Interviewer: What is the target?

Designer: A dephospho-CoA kinase domain-containing protein from Chromadorea, a class of nematodes. The site is mostly helical, with some loop residues, and the binder is a nanobody. Every structure and outcome here comes from computation, with no experimental measurement behind it.

Interviewer: The target sequence is: MFLVGLTGGIACGKSTVSKIFRDNGVFVVDADQIARQVVEPGKPAYNQLRTEFGAEYFNDEIDGSLNREKMGNLVFHNVEARKKLNKITHTAIRKEMLWLIIQQFFHGKRFIVLDIPLLFEGGLNRFVQKIVVVSCDSDTQLERLCQRDGLSKEQAEARISSQLPNEYKVKRATYIIDNQGSVEETREQVHQIVSMLNSSWIPYVLRTGLLMCLVVAGYCLWGFFR

The starting nanobody is: QVQLVESGGGVVQPGRSLRLSCAASGFLEFLIYMGWYRQAPGKQRELVARIWVNVGMTNYADSVKGRFTISRDNSKNTMYLQMNSLKPEDTAVYYCAALDVPLGDKEFEYWGQGTQVTVSS

Computed backbone of the complex, before any changes:
Amino acid sequence: MFLVGLTGGIACGKSTVSKIFRDNGVFVVDADQIARQVVEPGKPAYNQLRTEFGAEYFNDEIDGSLNREKMGNLVFHNVEARKKLNKITHTAIRKEMLWLIIQQFFHGKRFIVLDIPLLFEGGLNRFVQKIVVVSCDSDTQLERLCQRDGLSKEQAEARISSQLPNEYKVKRATYIIDNQGSVEETREQVHQIVSMLNSSWIPYVLRTGLLMCLVVAGYCLWGFFR
Amino acid sequence: QVQLVESGGGVVQPGRSLRLSCAASGFLEFLIYMGWYRQAPGKQRELVARIWVNVGMTNYADSVKGRFTISRDNSKNTMYLQMNSLKPEDTAVYYCAALDVPLGDKEFEYWGQGTQVTVSS
Repeated sequence: MFLVGLTGGIACGKSTVSKIFRDNGVFVVDADQIARQVVEPGKPAYNQLRTEFGAEYFNDEIDGSLNREKMGNLVFHNVEARKKLNKITHTAIRKEMLWLIIQQFFHGKRFIVLDIPLLFEGGLNRFVQKIVVVSCDSDTQLERLCQRDGLSKEQAEARISSQLPNEYKVKRATYIIDNQGSVEETREQVHQIVSMLNSSWIPYVLRTGLLMCLVVAGYCLWGFFR
Repeated sequence: QVQLVESGGGVVQPGRSLRLSCAASGFLEFLIYMGWYRQAPGKQRELVARIWVNVGMTNYADSVKGRFTISRDNSKNTMYLQMNSLKPEDTAVYYCAALDVPLGDKEFEYWGQGTQVTVSS
């Protein structure tokens, strides 16, 4: 099974592409959604955070959710708080990601998409086999970011400049989606990528190889018990 | 506490070299980039050099390309700026900066206190 990383420059329309993948029956893992979900009330990581930091970092008067602004302010200045937060949250995120990957592998998926906004900047590109980069030109990116987030031109330019240049990402992409035009033009590009990924026999070779290893191990264990 | 501490600034003659150091104290686990900024008297703070730590890509202001080199010691979480062929126009306070994203969506930008570099005959 391929792990396919989906990324793109800020405001280039990665969410549109992610939706089109889902509409094509592709399982898409949203890394930001998982990061939020693992710390929801009732989850093990939530209980651990509540024990370590106390109720003042939670929105008990609303829904009991983690107060990300207060927690962010604490960990900005406090190394020990930051270590505690990172240990609890990253352990939970890794477990959930691995579980979803294992589930999709046993459902016979040829590939899954990991939607990761900071794929390259976070160094996570080394964990995926294929990379899809959503691209648009710099003027479109700037205009969409200003409109989407209500930023001044200067604020939007600062956010864009904090990310790796689009040229860096494009050079390292397996597939590039140009999201400059219509949604239909983007949908056709996604359809072509899905077709190319579905044409590979590598996922079946890997599964056949694993099955043969399990049969051999089972035969060896049977020999020990006889 | 997370702190960035600059060192290596001073007064030098034109054409000489300086090496600035930035030591990060504290824990920066999801570090995206480190960089150097400078602010000359009466001017706005400007980017001098940046390194994206997980991929090793560097970026330089046009005014310093070929003269300045940014590097990082991964083992000590220390960043360096080698400044060669210094000009009087390079006179400024140099600030170390780092961007960290520990919560996945909340960016934390850290700044040092600055170190003075003066290039004069």

How do they meet?

Designer: CDR1 lies near target R82 and N86, CDR2 near target E121 and L164, and CDR3 near target R68 and F76. Numbering runs sequentially along each chain, without an antibody scheme. Each trial makes substitutions in the running best nanobody, initially the starting design, and is compared with it.

Interviewer: How does F27N in CDR1 fare?

Designer: It scores below the start. F27 rests against target R82 and K83, with a backbone hydrogen bond to R82. The variant cannot be placed reliably, so I can only infer that a small polar side chain replaces that packing poorly.

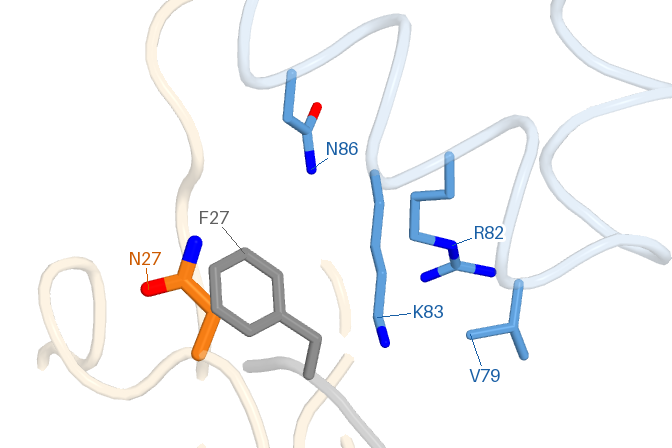
F27N beside target V79, R82, K83 and N86, with the old side chain gray, the new one orange and target residues blue. Throughout, dashed lines are the polar contacts of just the one model drawn; the text counts only contacts that most of the models share.

Interviewer: And R50S in CDR2?

Designer: That also scores below the start. R50 hydrogen-bonds to the backbone of target S161. Serine is probably too short to reach, though there is no dependable pose to confirm it.

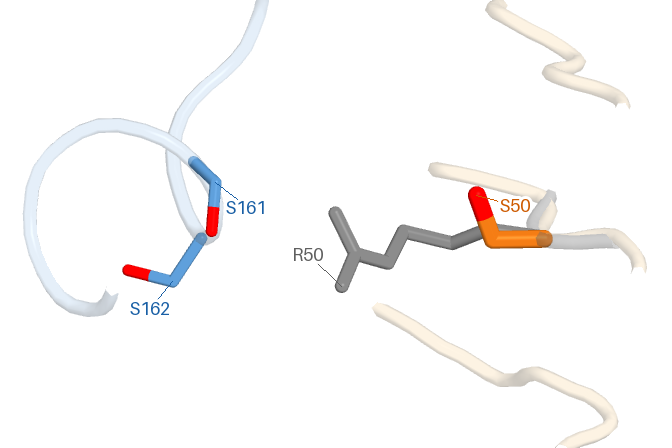
R50S laid onto the earlier design's pose, near target S161 and S162.

Interviewer: What about K106F in CDR3?

Designer: It scores far above the start and becomes the running best. The lysine has no lasting partner, whereas phenylalanine settles against target R68, M71, G72 and L85. The ring probably suits this largely nonpolar patch, which includes the arginine's hydrocarbon stem. Nearby, binder P102 trades packing against target R82 for a backbone hydrogen bond to H90, and binder L103 shifts from target L85 to T89.

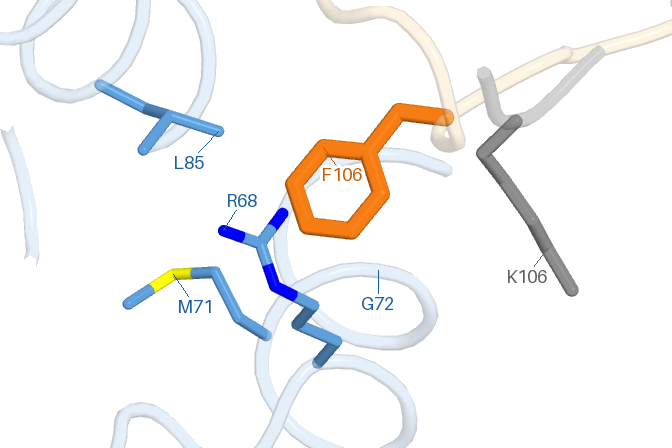
K106F with target R68, M71, G72 and L85.

Interviewer: What happens with F27M in CDR1 plus M57Y in CDR2?

Designer: The pair scores above the running best, and both carry forward. M27 keeps the backbone hydrogen bond to target R82 but loses contact with K83 in this model. Y57 covers target L164, P165 and Y168, as methionine does, while binder W52 loses its hydrogen bond to target S162. These contacts don't explain the gain, and neither substitution can be credited alone.

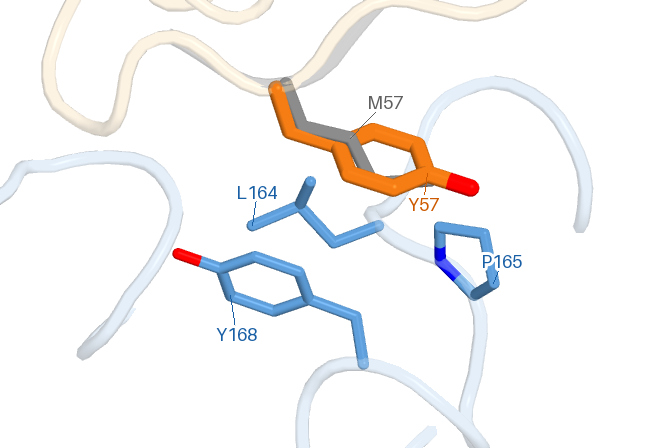
M57Y with target L164, P165 and Y168.

Interviewer: How about I32H in CDR1 with W52Q in CDR2?

Designer: Together they score far below the running best. I32 touches target E121, and W52 lies against target Q163 and L164. Losing nonpolar surface may be the cost, but the variant's placement is uncertain and the two effects can't be separated.

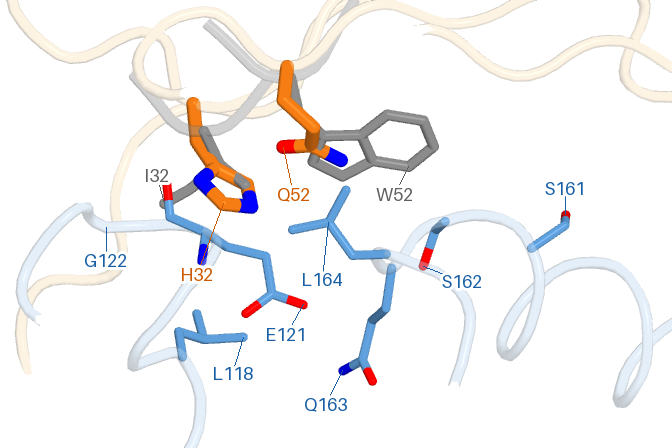
W52Q and I32H near target E121, S162, Q163 and L164.

Interviewer: And F106N with Y110N, both in CDR3?

Designer: This trial scores far below the running best. N106 makes none of the ring's contacts with the patch around target M71. Y110 lies against target F76 and hydrogen-bonds to its backbone, whereas N110 only grazes target R82. Small amides probably cannot fill the space of two rings, and binder E29 and P102 lose hydrogen bonds too.

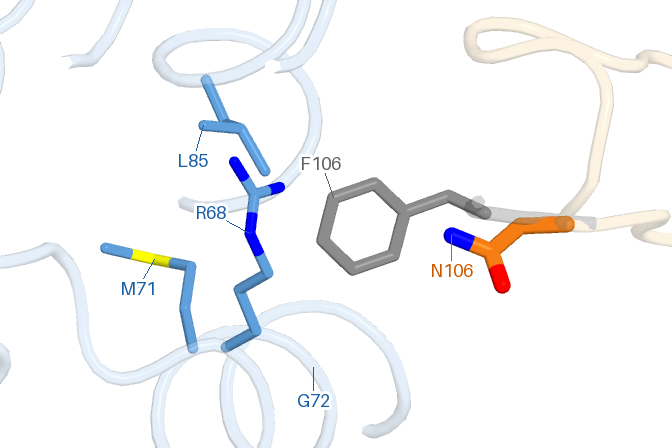
F106N with target R68, M71, G72 and L85.

Interviewer: What do F30N in CDR1 and N54G in CDR2 do?

Designer: They score far below the running best. N30 hydrogen-bonds to target N86 but gives up the ring's packing against N86 and H90. N54 bonds to the backbone of target E121 and fits against G122 and G123, a loop that glycine merely brushes. Either loss could matter.

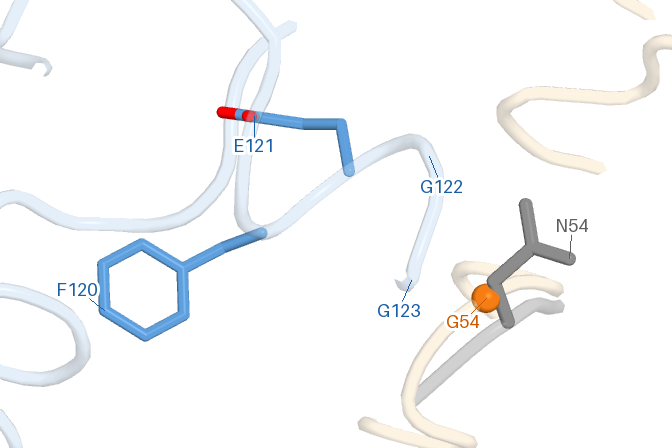
N54G with target F120, E121, G122 and G123.

Interviewer: What about F106D?

Designer: Aspartate scores below phenylalanine. It only skims target R68, leaving M71, G72 and L85, and binder D105 loses its salt bridge to that arginine. An opposite charge nearby evidently isn't enough. With the lysine and asparagine variants, this suggests that position 106 needs nonpolar bulk.

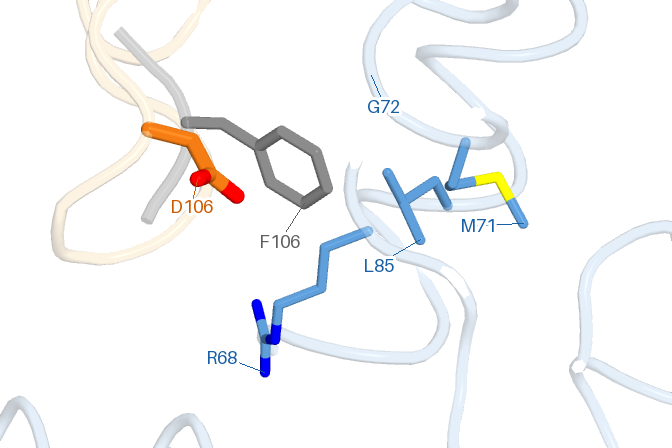
F106D with target R68, M71, G72 and L85.

Interviewer: How do G26R and F30I in CDR1 fare?

Designer: The combination scores far below the running best. G26 has only a glancing contact with target V79, and arginine finds no stable partner. I30 loses the packing against target N86 and H90, and binder E29 loses its hydrogen bond to N86. Position 30 may need a ring's shape and reach, though R26 could share the blame.

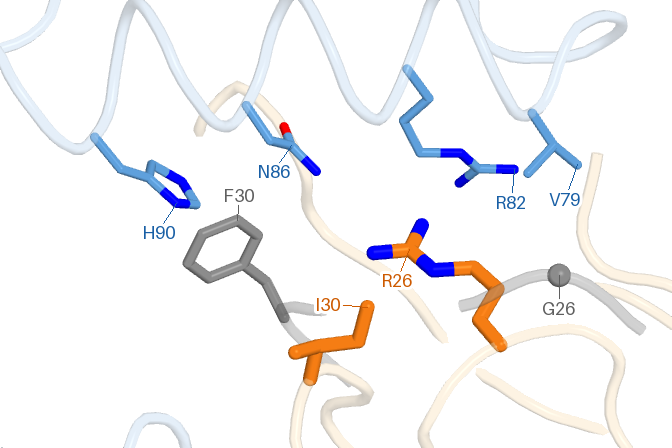
F30I and G26R with target V79, R82, N86 and H90.

Interviewer: And V55W in CDR2?

Designer: Tryptophan scores far below valine, which sits against target L164 and Y168. No trustworthy pose emerges, but a plausible reading is that the large ring doesn't fit there.

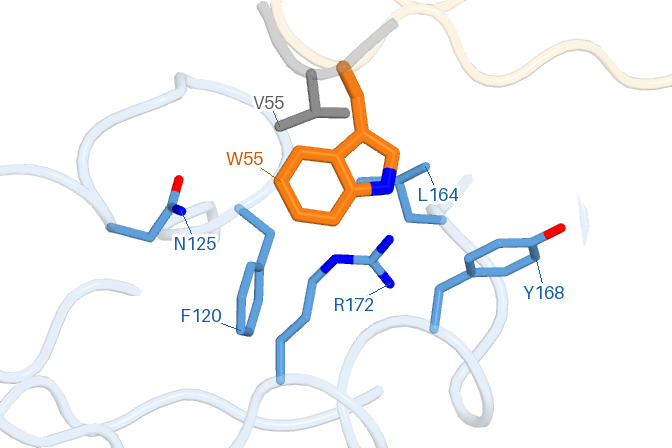
V55W near target F120, L164 and Y168.

Interviewer: What does F108W in CDR3 give?

Designer: A design that scores below the running best. Both rings contact target G72, V75 and F76, so the local contacts don't explain the drop. Binder L103 loses touch with target H90, which may reflect a shift in CDR3.

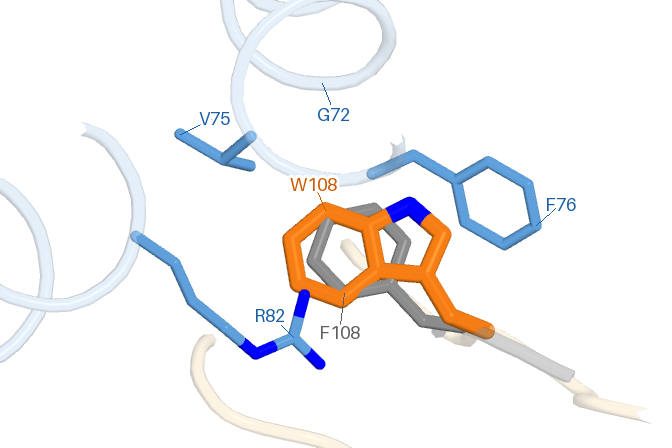
F108W with target G72, V75, F76 and R82.

Interviewer: How about D100N and Y110L in CDR3?

Designer: They score below the running best. Position 100 changes little, from brushing target R82 to brushing N86. L110 leans on target R82, giving up the tyrosine's packing and hydrogen bond with F76, and binder E29 and Y33 also lose contacts. The missing ring and hydroxyl may matter, but this trial doesn't isolate them.

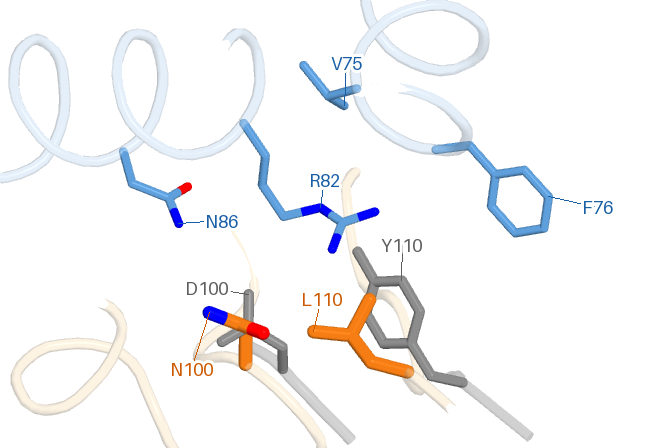
Y110L and D100N with target V75, F76, R82 and N86.

Interviewer: And N54L with V55I in CDR2?

Designer: That pair scores far below the running best, with no reliable placement. Leucine's side chain cannot reproduce the asparagine's hydrogen bond to the backbone of target E121, and isoleucine might crowd target L164 and Y168. Both explanations are inferences.

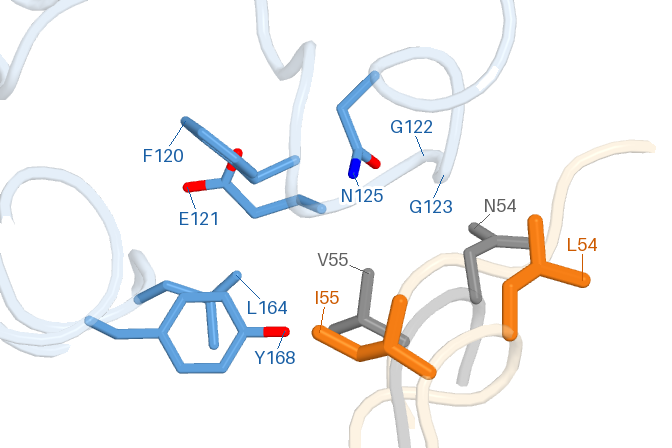
V55I and N54L near target E121, G122, G123, L164 and Y168.

Interviewer: What about W52Q in CDR2 with D105W in CDR3?

Designer: The result scores far below the running best. Q52 hydrogen-bonds to the backbone of target S162 and still touches L164, but loses Q163. W105 spreads over target A35, L66 and R68 at the price of the salt bridge to R68. The new contacts apparently fail to repay the lost ring, the lost charge or both.

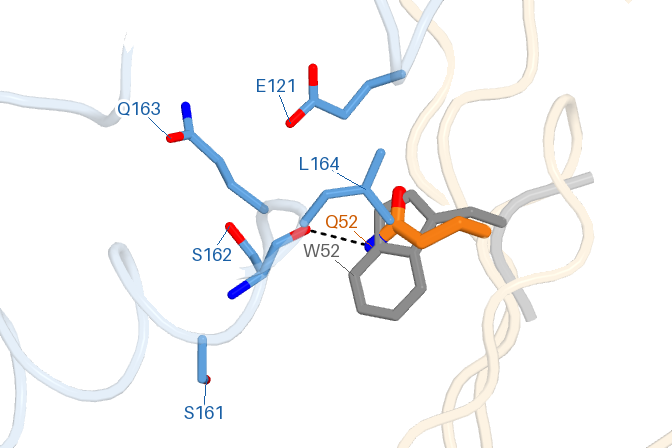
W52Q near target S162, Q163 and L164.

Interviewer: How does G104P in CDR3 fare?

Designer: It scores above the running best and is kept. Glycine scarcely reaches target D32, while proline nestles against D32, A35 and R36 and makes a backbone hydrogen bond to target R68. Binder W52 also regains its bond to the backbone of target S162. Proline probably helps by adding surface, and perhaps by stiffening the loop.

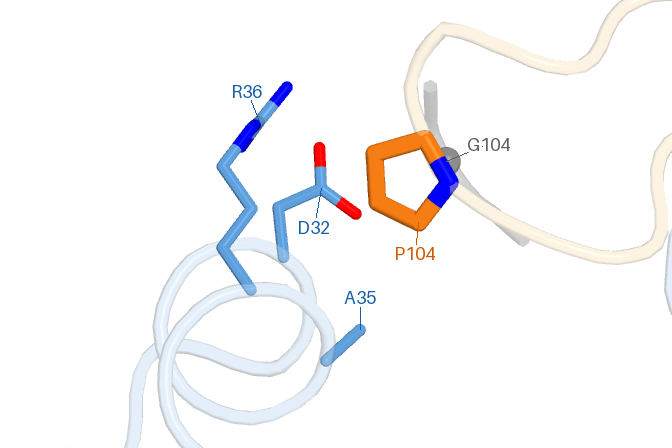
G104P with target D32, A35 and R36.

Interviewer: And W52P in CDR2?

Designer: Here proline scores far below the running best. W52 spans target E121, S162, Q163 and L164, besides making that hydrogen bond. The variant's position is unresolved, but proline is unlikely to cover that surface and may distort CDR2.

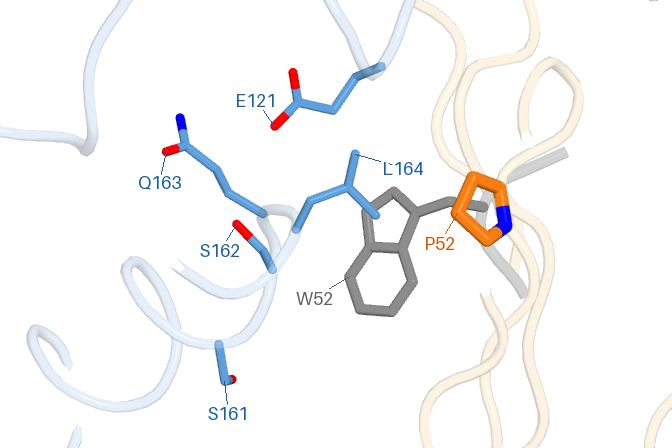
W52P near target E121, S162, Q163 and L164.

Interviewer: Which design is best overall?

Designer: The one carrying F27M, M57Y, G104P and K106F. It scores far above the start, and its interface is predicted with confidence.

Its sequence is: QVQLVESGGGVVQPGRSLRLSCAASGMLEFLIYMGWYRQAPGKQRELVARIWVNVGYTNYADSVKGRFTISRDNSKNTMYLQMNSLKPEDTAVYYCAALDVPLPDFEFEYWGQGTQVTVSS

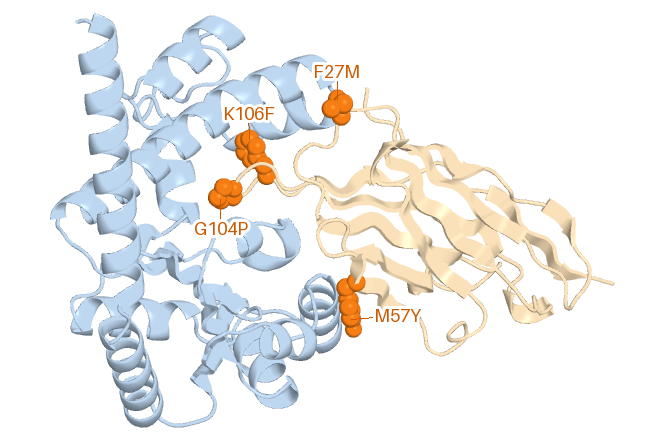
The whole final complex, with the target pale blue, the binder pale orange and side chains that differ from the start as orange spheres.

Interviewer: What does this target want from a binder?

Designer: In CDR3, the predictions favor phenylalanine at 106 against target M71 and L85, proline at 104 against target D32 to R36, and phenylalanine over tryptophan at 108. In CDR2, they favor the reach of R50 toward target S161, the broad ring of W52 beside target L164, and compact valine at 55.

Paired substitutions give less certain support to aromatic rings at binder positions 30, 57 and 110, methionine at 27, and a hydrogen-bonding asparagine at 54. The same goes for aspartate at 105, whose salt bridge is with target R36 in the final model.

For predicted binding, avoid replacing interface rings with small or polar side chains, enlarging 55 or 108 to tryptophan, and removing side chains that hydrogen-bond to the target's backbone.